# Mutating a nanobody against ribonuclease P protein component

The target is ribonuclease P protein component, from Bacteria candidate phyla.

Target sequence: MSFKKKPPTSPDVNRAIKRGVKHGNNCFAVFAVPCSDTNSLKPRLFTATISKKFIKKSVDRNLLKRRVRGIFAKNSALFEGKDVVVMARSGSSGLKTFKETEETLLSLFKLYGKTK

Starting nanobody, numbered sequentially along the chain: QVQLQESGGGLVQAGGSLRLSCAASGSISSFYYMGWYRQAPGKQRELVAVIVGRSPSYADSVKGRFTISRDNAKNTVYLQMDSLRPEDTAVYYCNAERYSSPTYEYWGQGTQVTVSS

In silico complex, binder last:
């Protein structure tokens, strides 16, 4: 049993998309909004469904989701107390390796830790 | 030890262009993340542009006007600033991280950019 993350829900995803700070490139759109559970500082990641028109094979869509989760986990300190949505865009079909995926997504994530 | 030195700042009229350079001393072949921050008087330092590997990203306020690039052979990162506005007036700082880790973070001393109306 885990109390660290709530299951993804449509209301939390909608709230992040509508009210969150958005940054995007050809491969991803990222949205981050303060977590609705004010008792939690643990960031939550929601990966939206990846369209078959972008990535046709389910194994490839699942691989991309897994890579996004891993990159988020390595950089979750940037999102303390936040609900984060990552959506794949059409350019994501060109991401062949973990390194390419990490470079593209991390460049967006860094915009959320920008004040120093 | 790696040191970063910015250059190319100065006074320019609104609508004009400048190119900032950030030259690194020592080896930078492993620089994974390089970026530009700026700080206007009385404000917090803010990220302007970042390049991770070959993937750039930009703050909304500069997207479409600024371009970050890197030349690994010259150990240099650039910020091309076009269509400058008075609100772009700030000290611009180069920043770099080795190995995708904030533990190996480096900062330049800054270069002043002043955009007059």
């Amino acid at each position: 049993m885990s109390f660290k993350k709530k299951p993804p829900t449509s209301p939390d995803v909608n709230r992040a998309i509508k009210r969150g700070v958005k940054h995007g490139n050809n491969c991803f759109a990222v949205f981050a909004v303060p977590c609705s559970d004010t008792n939690s500082l643990k960031p939550r990641l929601f990966t939206a469904t990846i369209s078959k028109k972008f990535i046709k094979k389910s194994v490839d869509r699942n691989l991309l989701k897994r890579r996004v989760r891993g990159i988020f986990a390595k950089n979750s300190a940037l999102f303390e107390g936040k609900d984060v949505v990552v959506m794949a865009r059409s350019g994501s079909s060109g991401l062949k390796t973990f390194k390419e995926t990490e470079e593209t997504l991390l460049s967006l994530f860094k915009l959320y830790g920008k004040t120093k | 030890q790696v040191q970063l030195q910015e250059s190319g700042g100065g006074l320019v009229q609104a609508g004009g262009s400048l190119r900032l350079s950030c030259a690194a001393s020592g080896s930078i072949s492993s620089f994974y993340y390089m970026g530009w921050y700026r700080q206007a008087p009385g404000k917090q330092r803010e990220l302007v542009a970042v390049i991770v590997g070959r993937s750039p990203s930009y703050a909304d306020s500069v997207k479409g006007r600024f371009t970050i690039s890197r030349d690994n052979a010259k150990n240099t990162v650039y910020l091309q600033m076009d269509s400058l506005r008075p609100e772009d007036t700030a000290v611009y700082y180069c920043n770099a991280e080795r190995y995708s880790s904030p533990t190996y973070e480096y900062w330049g001393q800054g270069t002043q950019v002043t955009v007059s109306s």

Every structure and binding effect here is computed rather than measured.

## Step 1: Tyr33→Ala + Ser101→Asp

The binder's Tyr33, in CDR1, rests against target Lys110, while Ser101 in CDR3 has no lasting contact. The pair leaves the predicted hold on the target much tighter, and this variant becomes the baseline.

Ala33 only grazes target Lys110, Asp101 stays free, and binder Val52 now reaches that lysine. Removing the ring may let the surfaces settle closer, though this step cannot separate the two mutations.

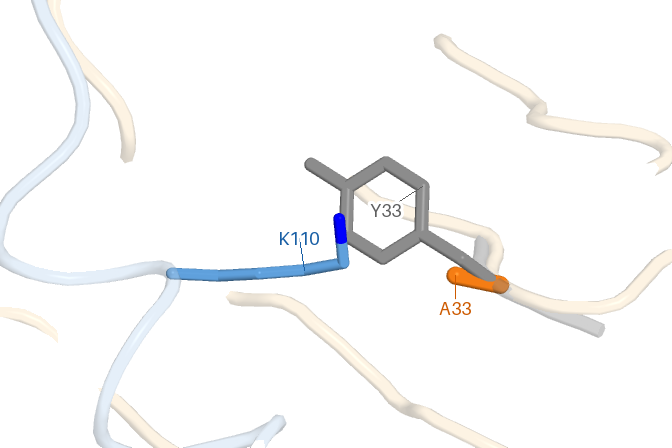
Tyr33→Ala beside target Lys110, with the old side chain gray, the new one orange and the target blue. Each close-up shows one of several predicted models, with close polar atoms joined by dashes; some don't hold up in repeat predictions, and the text doesn't count them.

## Step 2: Tyr32→Ser + Glu97→Ile

Tyr32 in CDR1 leans on target Leu106, and Glu97 in CDR3 forms a salt bridge with target Lys110. According to the prediction, this variant binds far worse than the baseline.

No reliable bound structure emerges. Losing the aromatic contact, the charge pair or both could be responsible.

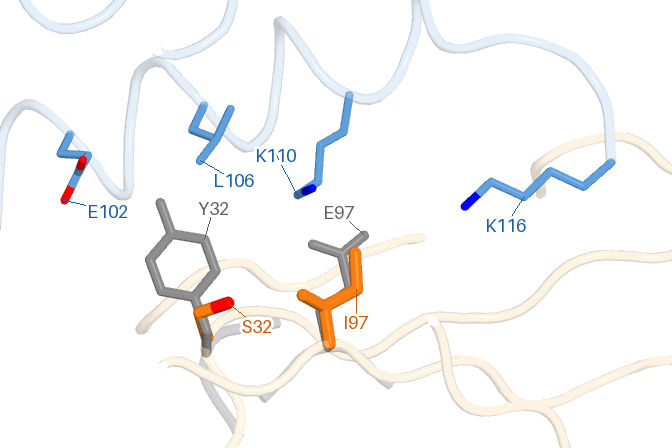
Tyr32→Ser + Glu97→Ile overlaid on the baseline pose, with target Glu102, Leu106, Lys110 and Lys116.

## Step 3: Glu105→Met

Glu105 in CDR3 makes a salt bridge with the target's terminal Lys116. In the model, the methionine variant engages the target less strongly than the baseline does.

Met105 still lies against the lysine, but a neutral side chain probably cannot replace the attraction between opposite charges.

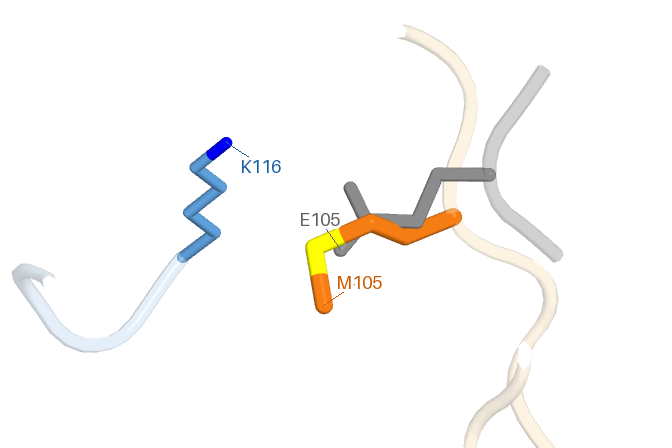
Glu105→Met beside target Lys116.

## Step 4: Val52→Thr

Val52 in CDR2 nestles against Glu103, Leu106, Ser107 and Lys110 on a target helix. The computed result for threonine is much weaker binding.

The variant cannot be placed with confidence. Threonine is shaped like valine but trades a methyl for a hydroxyl, which suggests that burying a polar group here is costly.

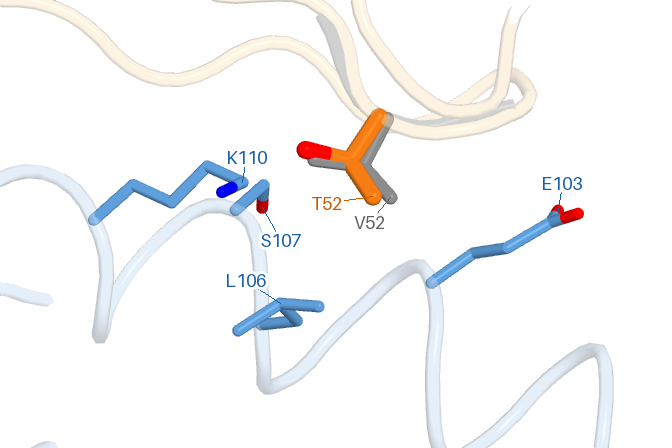
Val52→Thr overlaid on the baseline pose, with target Glu103, Leu106, Ser107 and Lys110.

## Step 5: Ser55→Asp + Ala59→Phe

In CDR2, Ser55 touches target Glu103 and hydrogen-bonds to Thr104, while Ala59 brushes target Leu111. These mutations leave the modelled grip far looser than the baseline's.

There is no dependable pose to inspect. Aspartate might repel target Glu103, or phenylalanine might lack room.

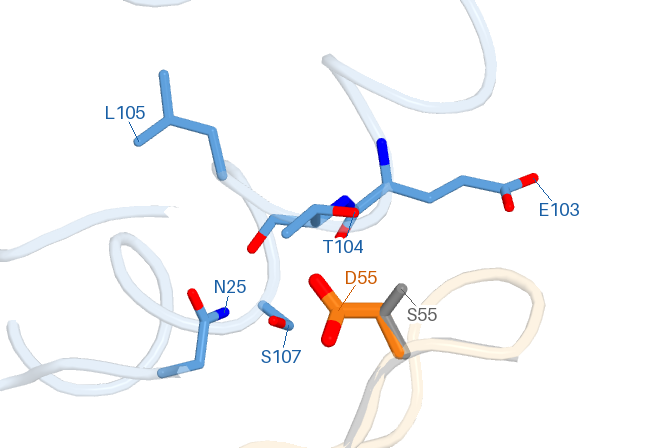
Ser55→Asp overlaid on the baseline pose, near target Glu103, Thr104 and Ser107.

## Step 6: Val52→Ile + Pro56→Ala

Binder Val52 contacts target Glu103, Leu106, Ser107 and Lys110, and its CDR2 neighbor Pro56 skims that serine. The variant is predicted to bind about as well as the baseline, so neither mutation is kept.

Both new residues retain the old contacts, though binder Ser57 loses a hydrogen bond to the backbone of target Ser107. The extra carbon at position 52 seems tolerated in this combination.

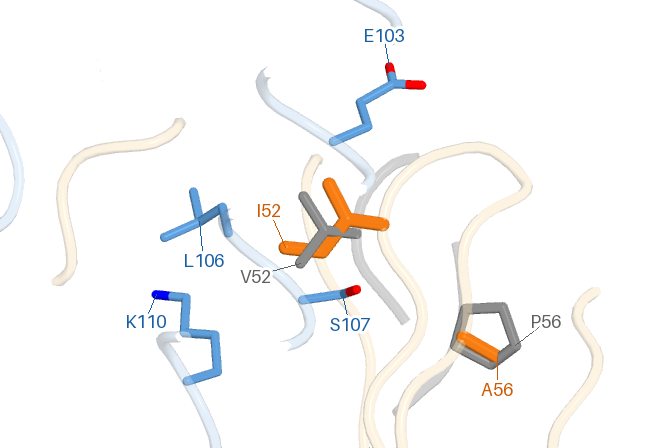
Val52→Ile + Pro56→Ala with target Glu103, Leu106, Ser107 and Lys110.

## Step 7: Ser57→Gly

Ser57 in CDR2 hydrogen-bonds to target Ser107 and the backbone of Leu108, and also touches Leu111. The glycine variant is expected to engage the target more strongly than the baseline does, and it is carried forward.

Gly57 makes only glancing contact with target Ser107 and Leu111, while binder Ser55 shifts its hydrogen bond from target Thr104 to Ser107. Glycine's small size and flexibility may seat the loop more comfortably, outweighing the lost bonds.

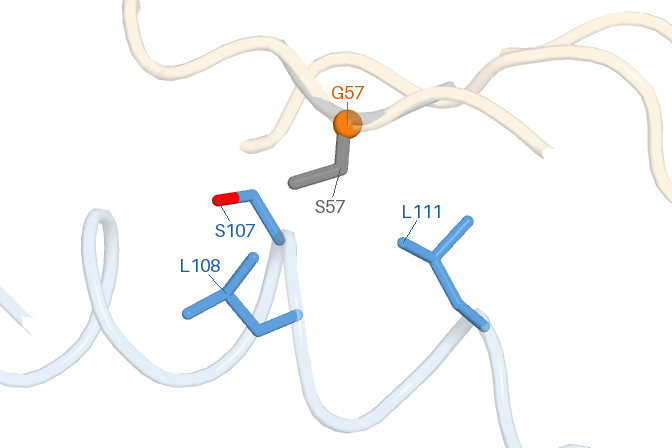
Ser57→Gly with target Ser107, Leu108 and Leu111.

## Step 8: Glu97→Gln

Binder Glu97 pairs with the charge of target Lys110. Computed binding with glutamine is essentially unaltered, and the baseline keeps glutamate.

Gln97 hydrogen-bonds to the same lysine, and binder Leu47 gains a backbone hydrogen bond with target Lys114. A neutral polar partner apparently can stand in for this salt bridge.

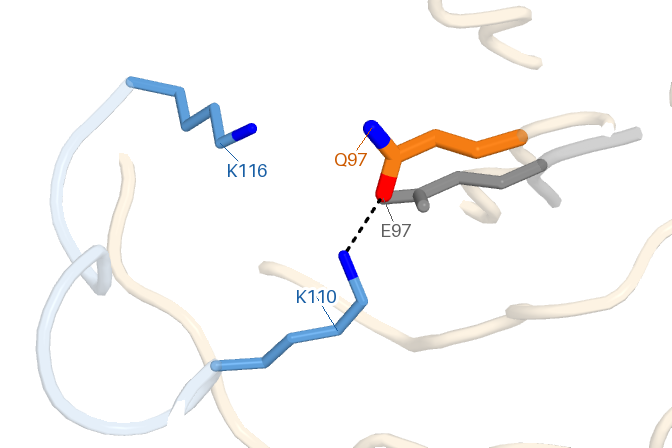
Glu97→Gln with target Lys110 and Lys116.

## Step 9: Tyr32→Arg

Binder Tyr32 lies against target Leu106. Arginine tightens the predicted hold and joins the baseline.

Arg32 keeps the leucine contact despite sitting near the like charge of target Lys110. Binder Tyr99 now meets target Lys99, and binder Leu47 gains a backbone hydrogen bond with target Lys114, although the binder's Gln44 and Lys63 lose hydrogen bonds. Arginine's flexible hydrocarbon stem may preserve packing while allowing a better overall fit.

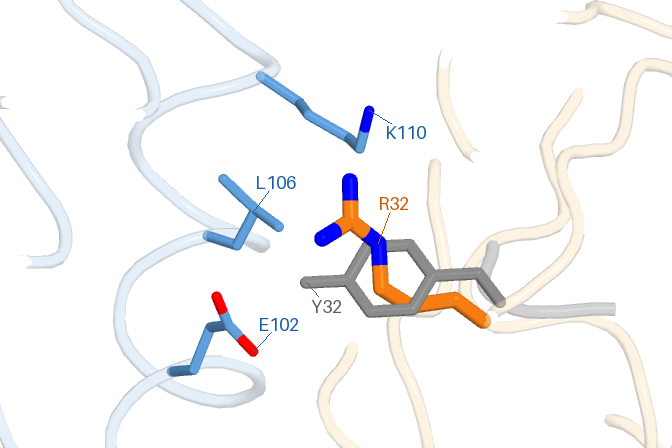
Tyr32→Arg with target Glu102, Leu106 and Lys110.

## Step 10: Val52→Ile

Binder Val52 still sits among target Glu103, Leu106, Ser107 and Lys110, and this time it changes alone. According to the prediction, the variant binds worse than the baseline.

Ile52 touches the same residues, so the contacts do not explain the drop. The contrast with step 6 could reflect the changed baseline or the absence of Pro56→Ala.

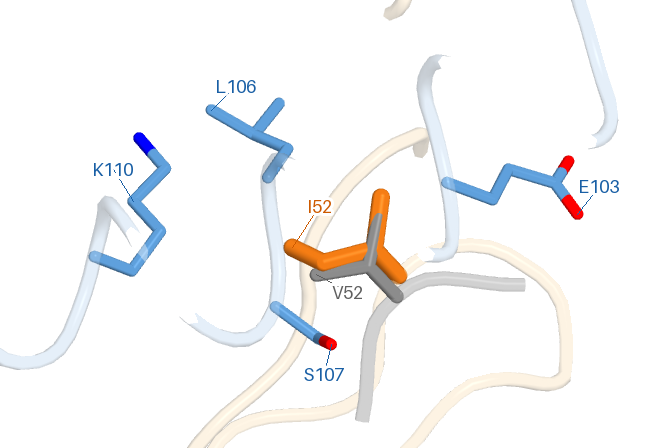
Val52→Ile with target Glu103, Leu106, Ser107 and Lys110.

## Step 11: Arg32→Tyr + Gly57→Leu

Binder Arg32 rests on target Leu106, and binder Gly57 just reaches target Ser107 and Leu111. The modelled variant engages the target far less strongly than the baseline does.

Its placement is uncertain. The tyrosine undoes an earlier gain, and leucine may crowd the helix where glycine left room.

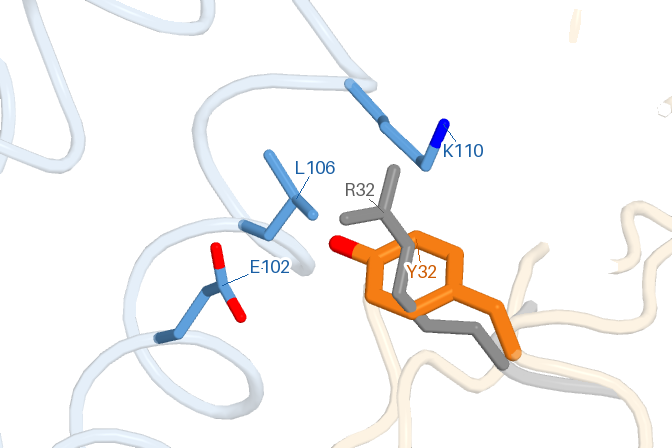
Arg32→Tyr overlaid on the baseline pose, with target Glu102, Leu106 and Lys110.

## Step 12: Ser55→Arg + Tyr99→Leu

Binder Ser55 hydrogen-bonds to target Ser107, while Tyr99 in CDR3 touches target Lys99 and hydrogen-bonds to Glu103. The calculation gives weaker binding than the baseline's.

Arg55 contacts target Glu103 and Thr104, and Leu99 meets target Glu102 and Leu106. Binder Arg32 and Val52 both lose contacts, hinting that the new interactions come at the expense of the existing fit.

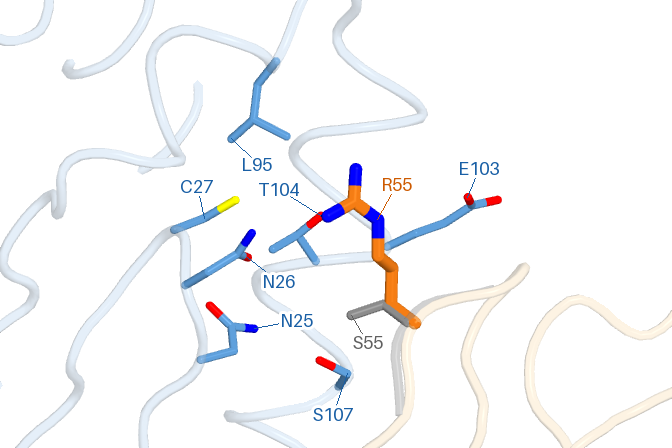
Ser55→Arg near target Asn25, Glu103, Thr104 and Ser107.

## Step 13: Val52→Tyr + Glu97→Trp

Binder Val52 presses on the target helix, and binder Glu97 forms its salt bridge with target Lys110. The two aromatics leave the predicted hold looser than the baseline's.

Tyr52 keeps valine's partners, and Trp97 lies against the lysine without pairing its charge. Binder Arg32 leaves target Leu106 for a salt bridge with Glu103. Added bulk or the lysine's loss of a polar partner could explain the result.

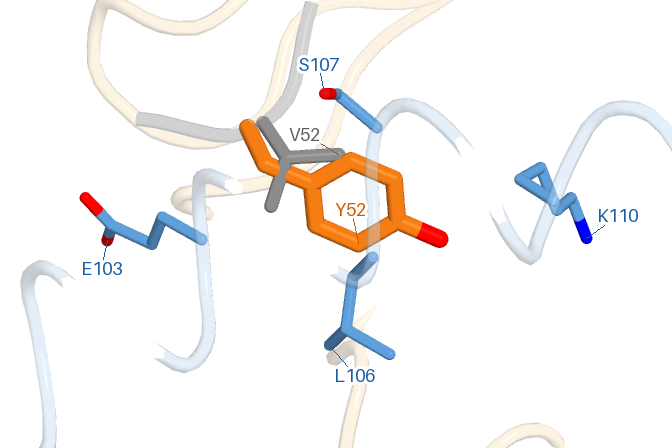
Val52→Tyr with target Glu103, Leu106, Ser107 and Lys110.

## Step 14: Arg32→Tyr + Ala33→Tyr

In this baseline, binder Arg32 contacts target Leu106 and binder Ala33 sits against target Lys110. With both starting tyrosines restored, the variant is predicted to bind far worse.

Tyr32 hydrogen-bonds to target Glu102 and Glu103, and Tyr33 touches target Lys110. However, binder Val52 loses that lysine, and binder Tyr99 loses target Lys99 and Glu103. The rings may be displacing the other loops.

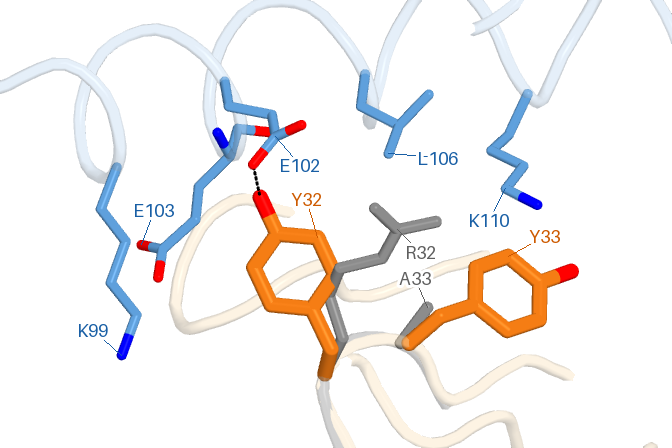
Arg32→Tyr + Ala33→Tyr with target Lys99, Glu102, Glu103, Leu106 and Lys110.

## Step 15: Val50→Trp + Pro56→Glu

In CDR2, Val50 lies against target Ser107 and Lys110, and Pro56 grazes that serine. Computed binding comes out much weaker than the baseline's.

No trustworthy pose results. Tryptophan may be too large for valine's space, though replacing proline with a charged residue could also disturb the loop.

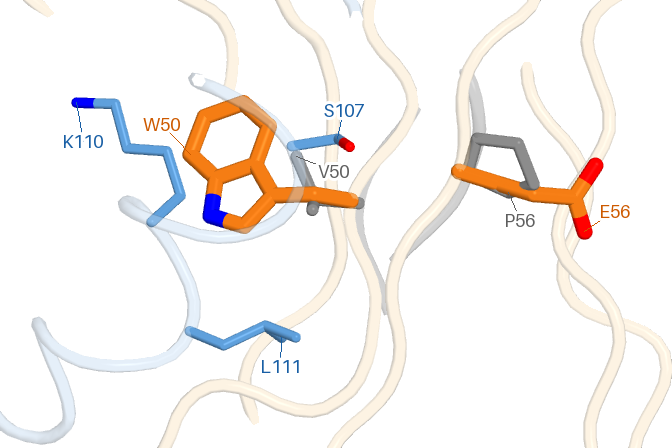
Val50→Trp + Pro56→Glu overlaid on the baseline pose, with target Ser107, Lys110 and Leu111.

## Step 16: Arg32→Tyr + Tyr58→Thr

Binder Arg32 leans on target Leu106, while Tyr58 in CDR2 lightly brushes target His23 and Leu111. The pair loosens the predicted hold relative to the baseline.

Tyr32 keeps the Leu106 contact and hydrogen-bonds to target Glu102, and Thr58 remains peripheral. Binder Tyr99 loses its hydrogen bond to target Glu103, as in step 14, so tyrosine at position 32 may interfere with it. A cost from Thr58 cannot be excluded.

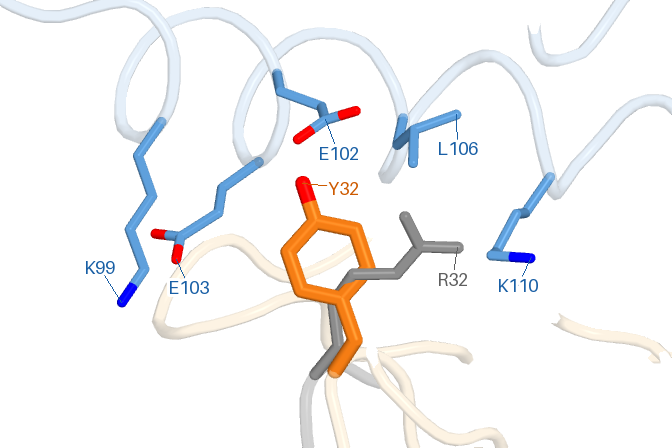
Arg32→Tyr with target Lys99, Glu102, Glu103, Leu106 and Lys110.

## Step 17: Gly53→Ser

Gly53 in CDR2 scarcely reaches target Glu103. According to the prediction, the serine variant binds worse than the baseline.

Ser53 gains a hydrogen bond to that glutamate, while framework Gln44 loses contact with target Thr115. The new bond may not repay the cost of shedding water or adjusting a loop that suits glycine.

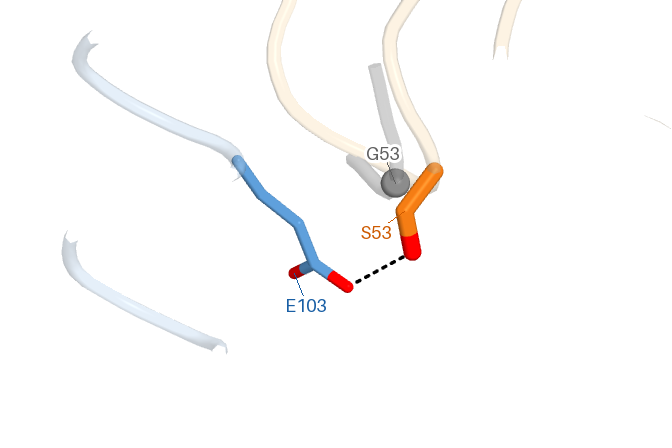
Gly53→Ser beside target Glu103.

## Step 18: Ala33→Tyr

Binder Ala33 rests against target Lys110. In the model, the tyrosine variant engages the target less strongly than the baseline does.

Tyr33 also touches the lysine, but binder Arg32, Val52 and Tyr99 lose their packing against target Leu106, Lys110 and Lys99, respectively. This isolates a benefit of alanine and suggests that the ring props the interface apart.

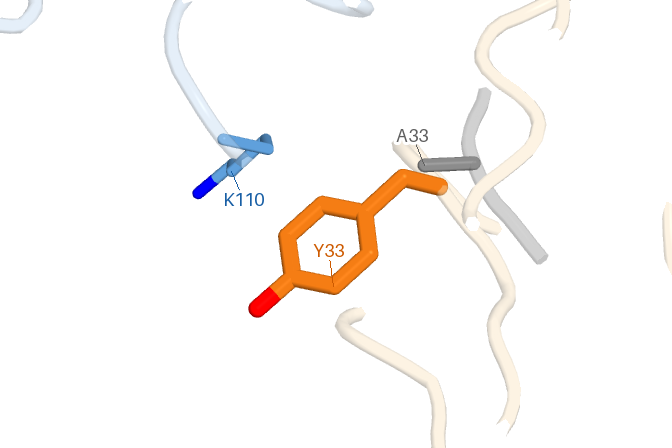
Ala33→Tyr beside target Lys110.

## Step 19: Arg54→Lys

Arg54 in CDR2 has only marginal contact with target Glu103. Computed binding with lysine is about the same, and the baseline stands.

Lys54 is similarly detached and carries the same charge, which probably explains why little changes.

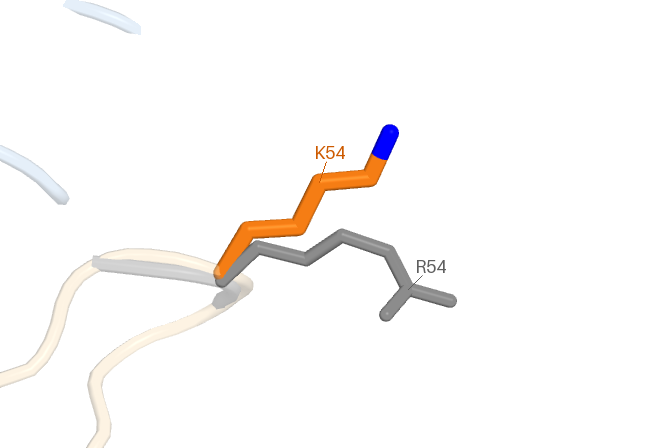
Arg54→Lys, with no target residue close enough to draw.

## The final design

The best design carries Tyr32→Arg + Tyr33→Ala + Ser57→Gly + Ser101→Asp. It is predicted to bind far better than the starting nanobody, with a confidently modelled interface. Asp101 is never tested alone, so its contribution is unknown.

Final sequence: QVQLQESGGGLVQAGGSLRLSCAASGSISSFRAMGWYRQAPGKQRELVAVIVGRSPGYADSVKGRFTISRDNAKNTVYLQMDSLRPEDTAVYYCNAERYSDPTYEYWGQGTQVTVSS

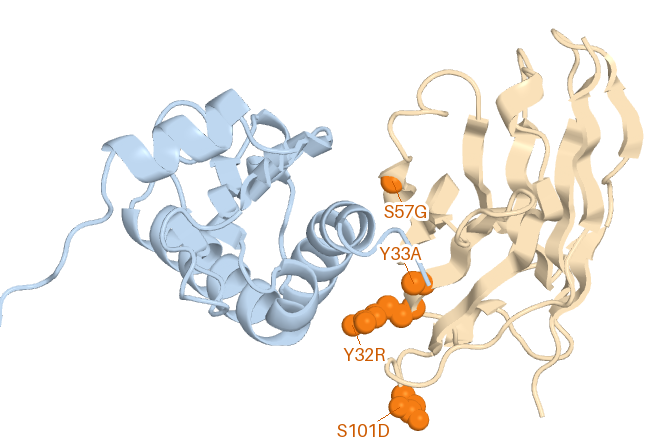
The final complex, with the target pale blue, the binder pale orange and side chains that differ from the start as orange spheres.

## What this target wants from a binder

The predictions favor a close fit against the target's helical surface from Lys99 to Leu111. On the binder, that means alanine at position 33, glycine at 53 and 57, and compact hydrophobic valines at 50 and 52. Arginine is preferred to tyrosine at 32, beside target Leu106.

Polar partners complete the modelled interface. Binder Ser55 bonds to target Ser107, and binder Tyr99 to target Glu103. Target Lys110 accepts glutamate or glutamine at binder position 97, while target Lys116 favors glutamate over methionine at binder position 105. Framework residues Tyr37, Gln44, Arg45, Leu47 and Trp107, none of them varied here, hold the target's tail from Lys114 to Lys116.

The predictions argue against threonine at binder position 52 and tyrosine at 33, and enlarging Val52 brings no gain. Bulky residues at 50, 57 and 97 also look risky, though that evidence comes from paired mutations. Against this helix, leaving room for the loops to settle appears to matter more than adding a hydrogen bond.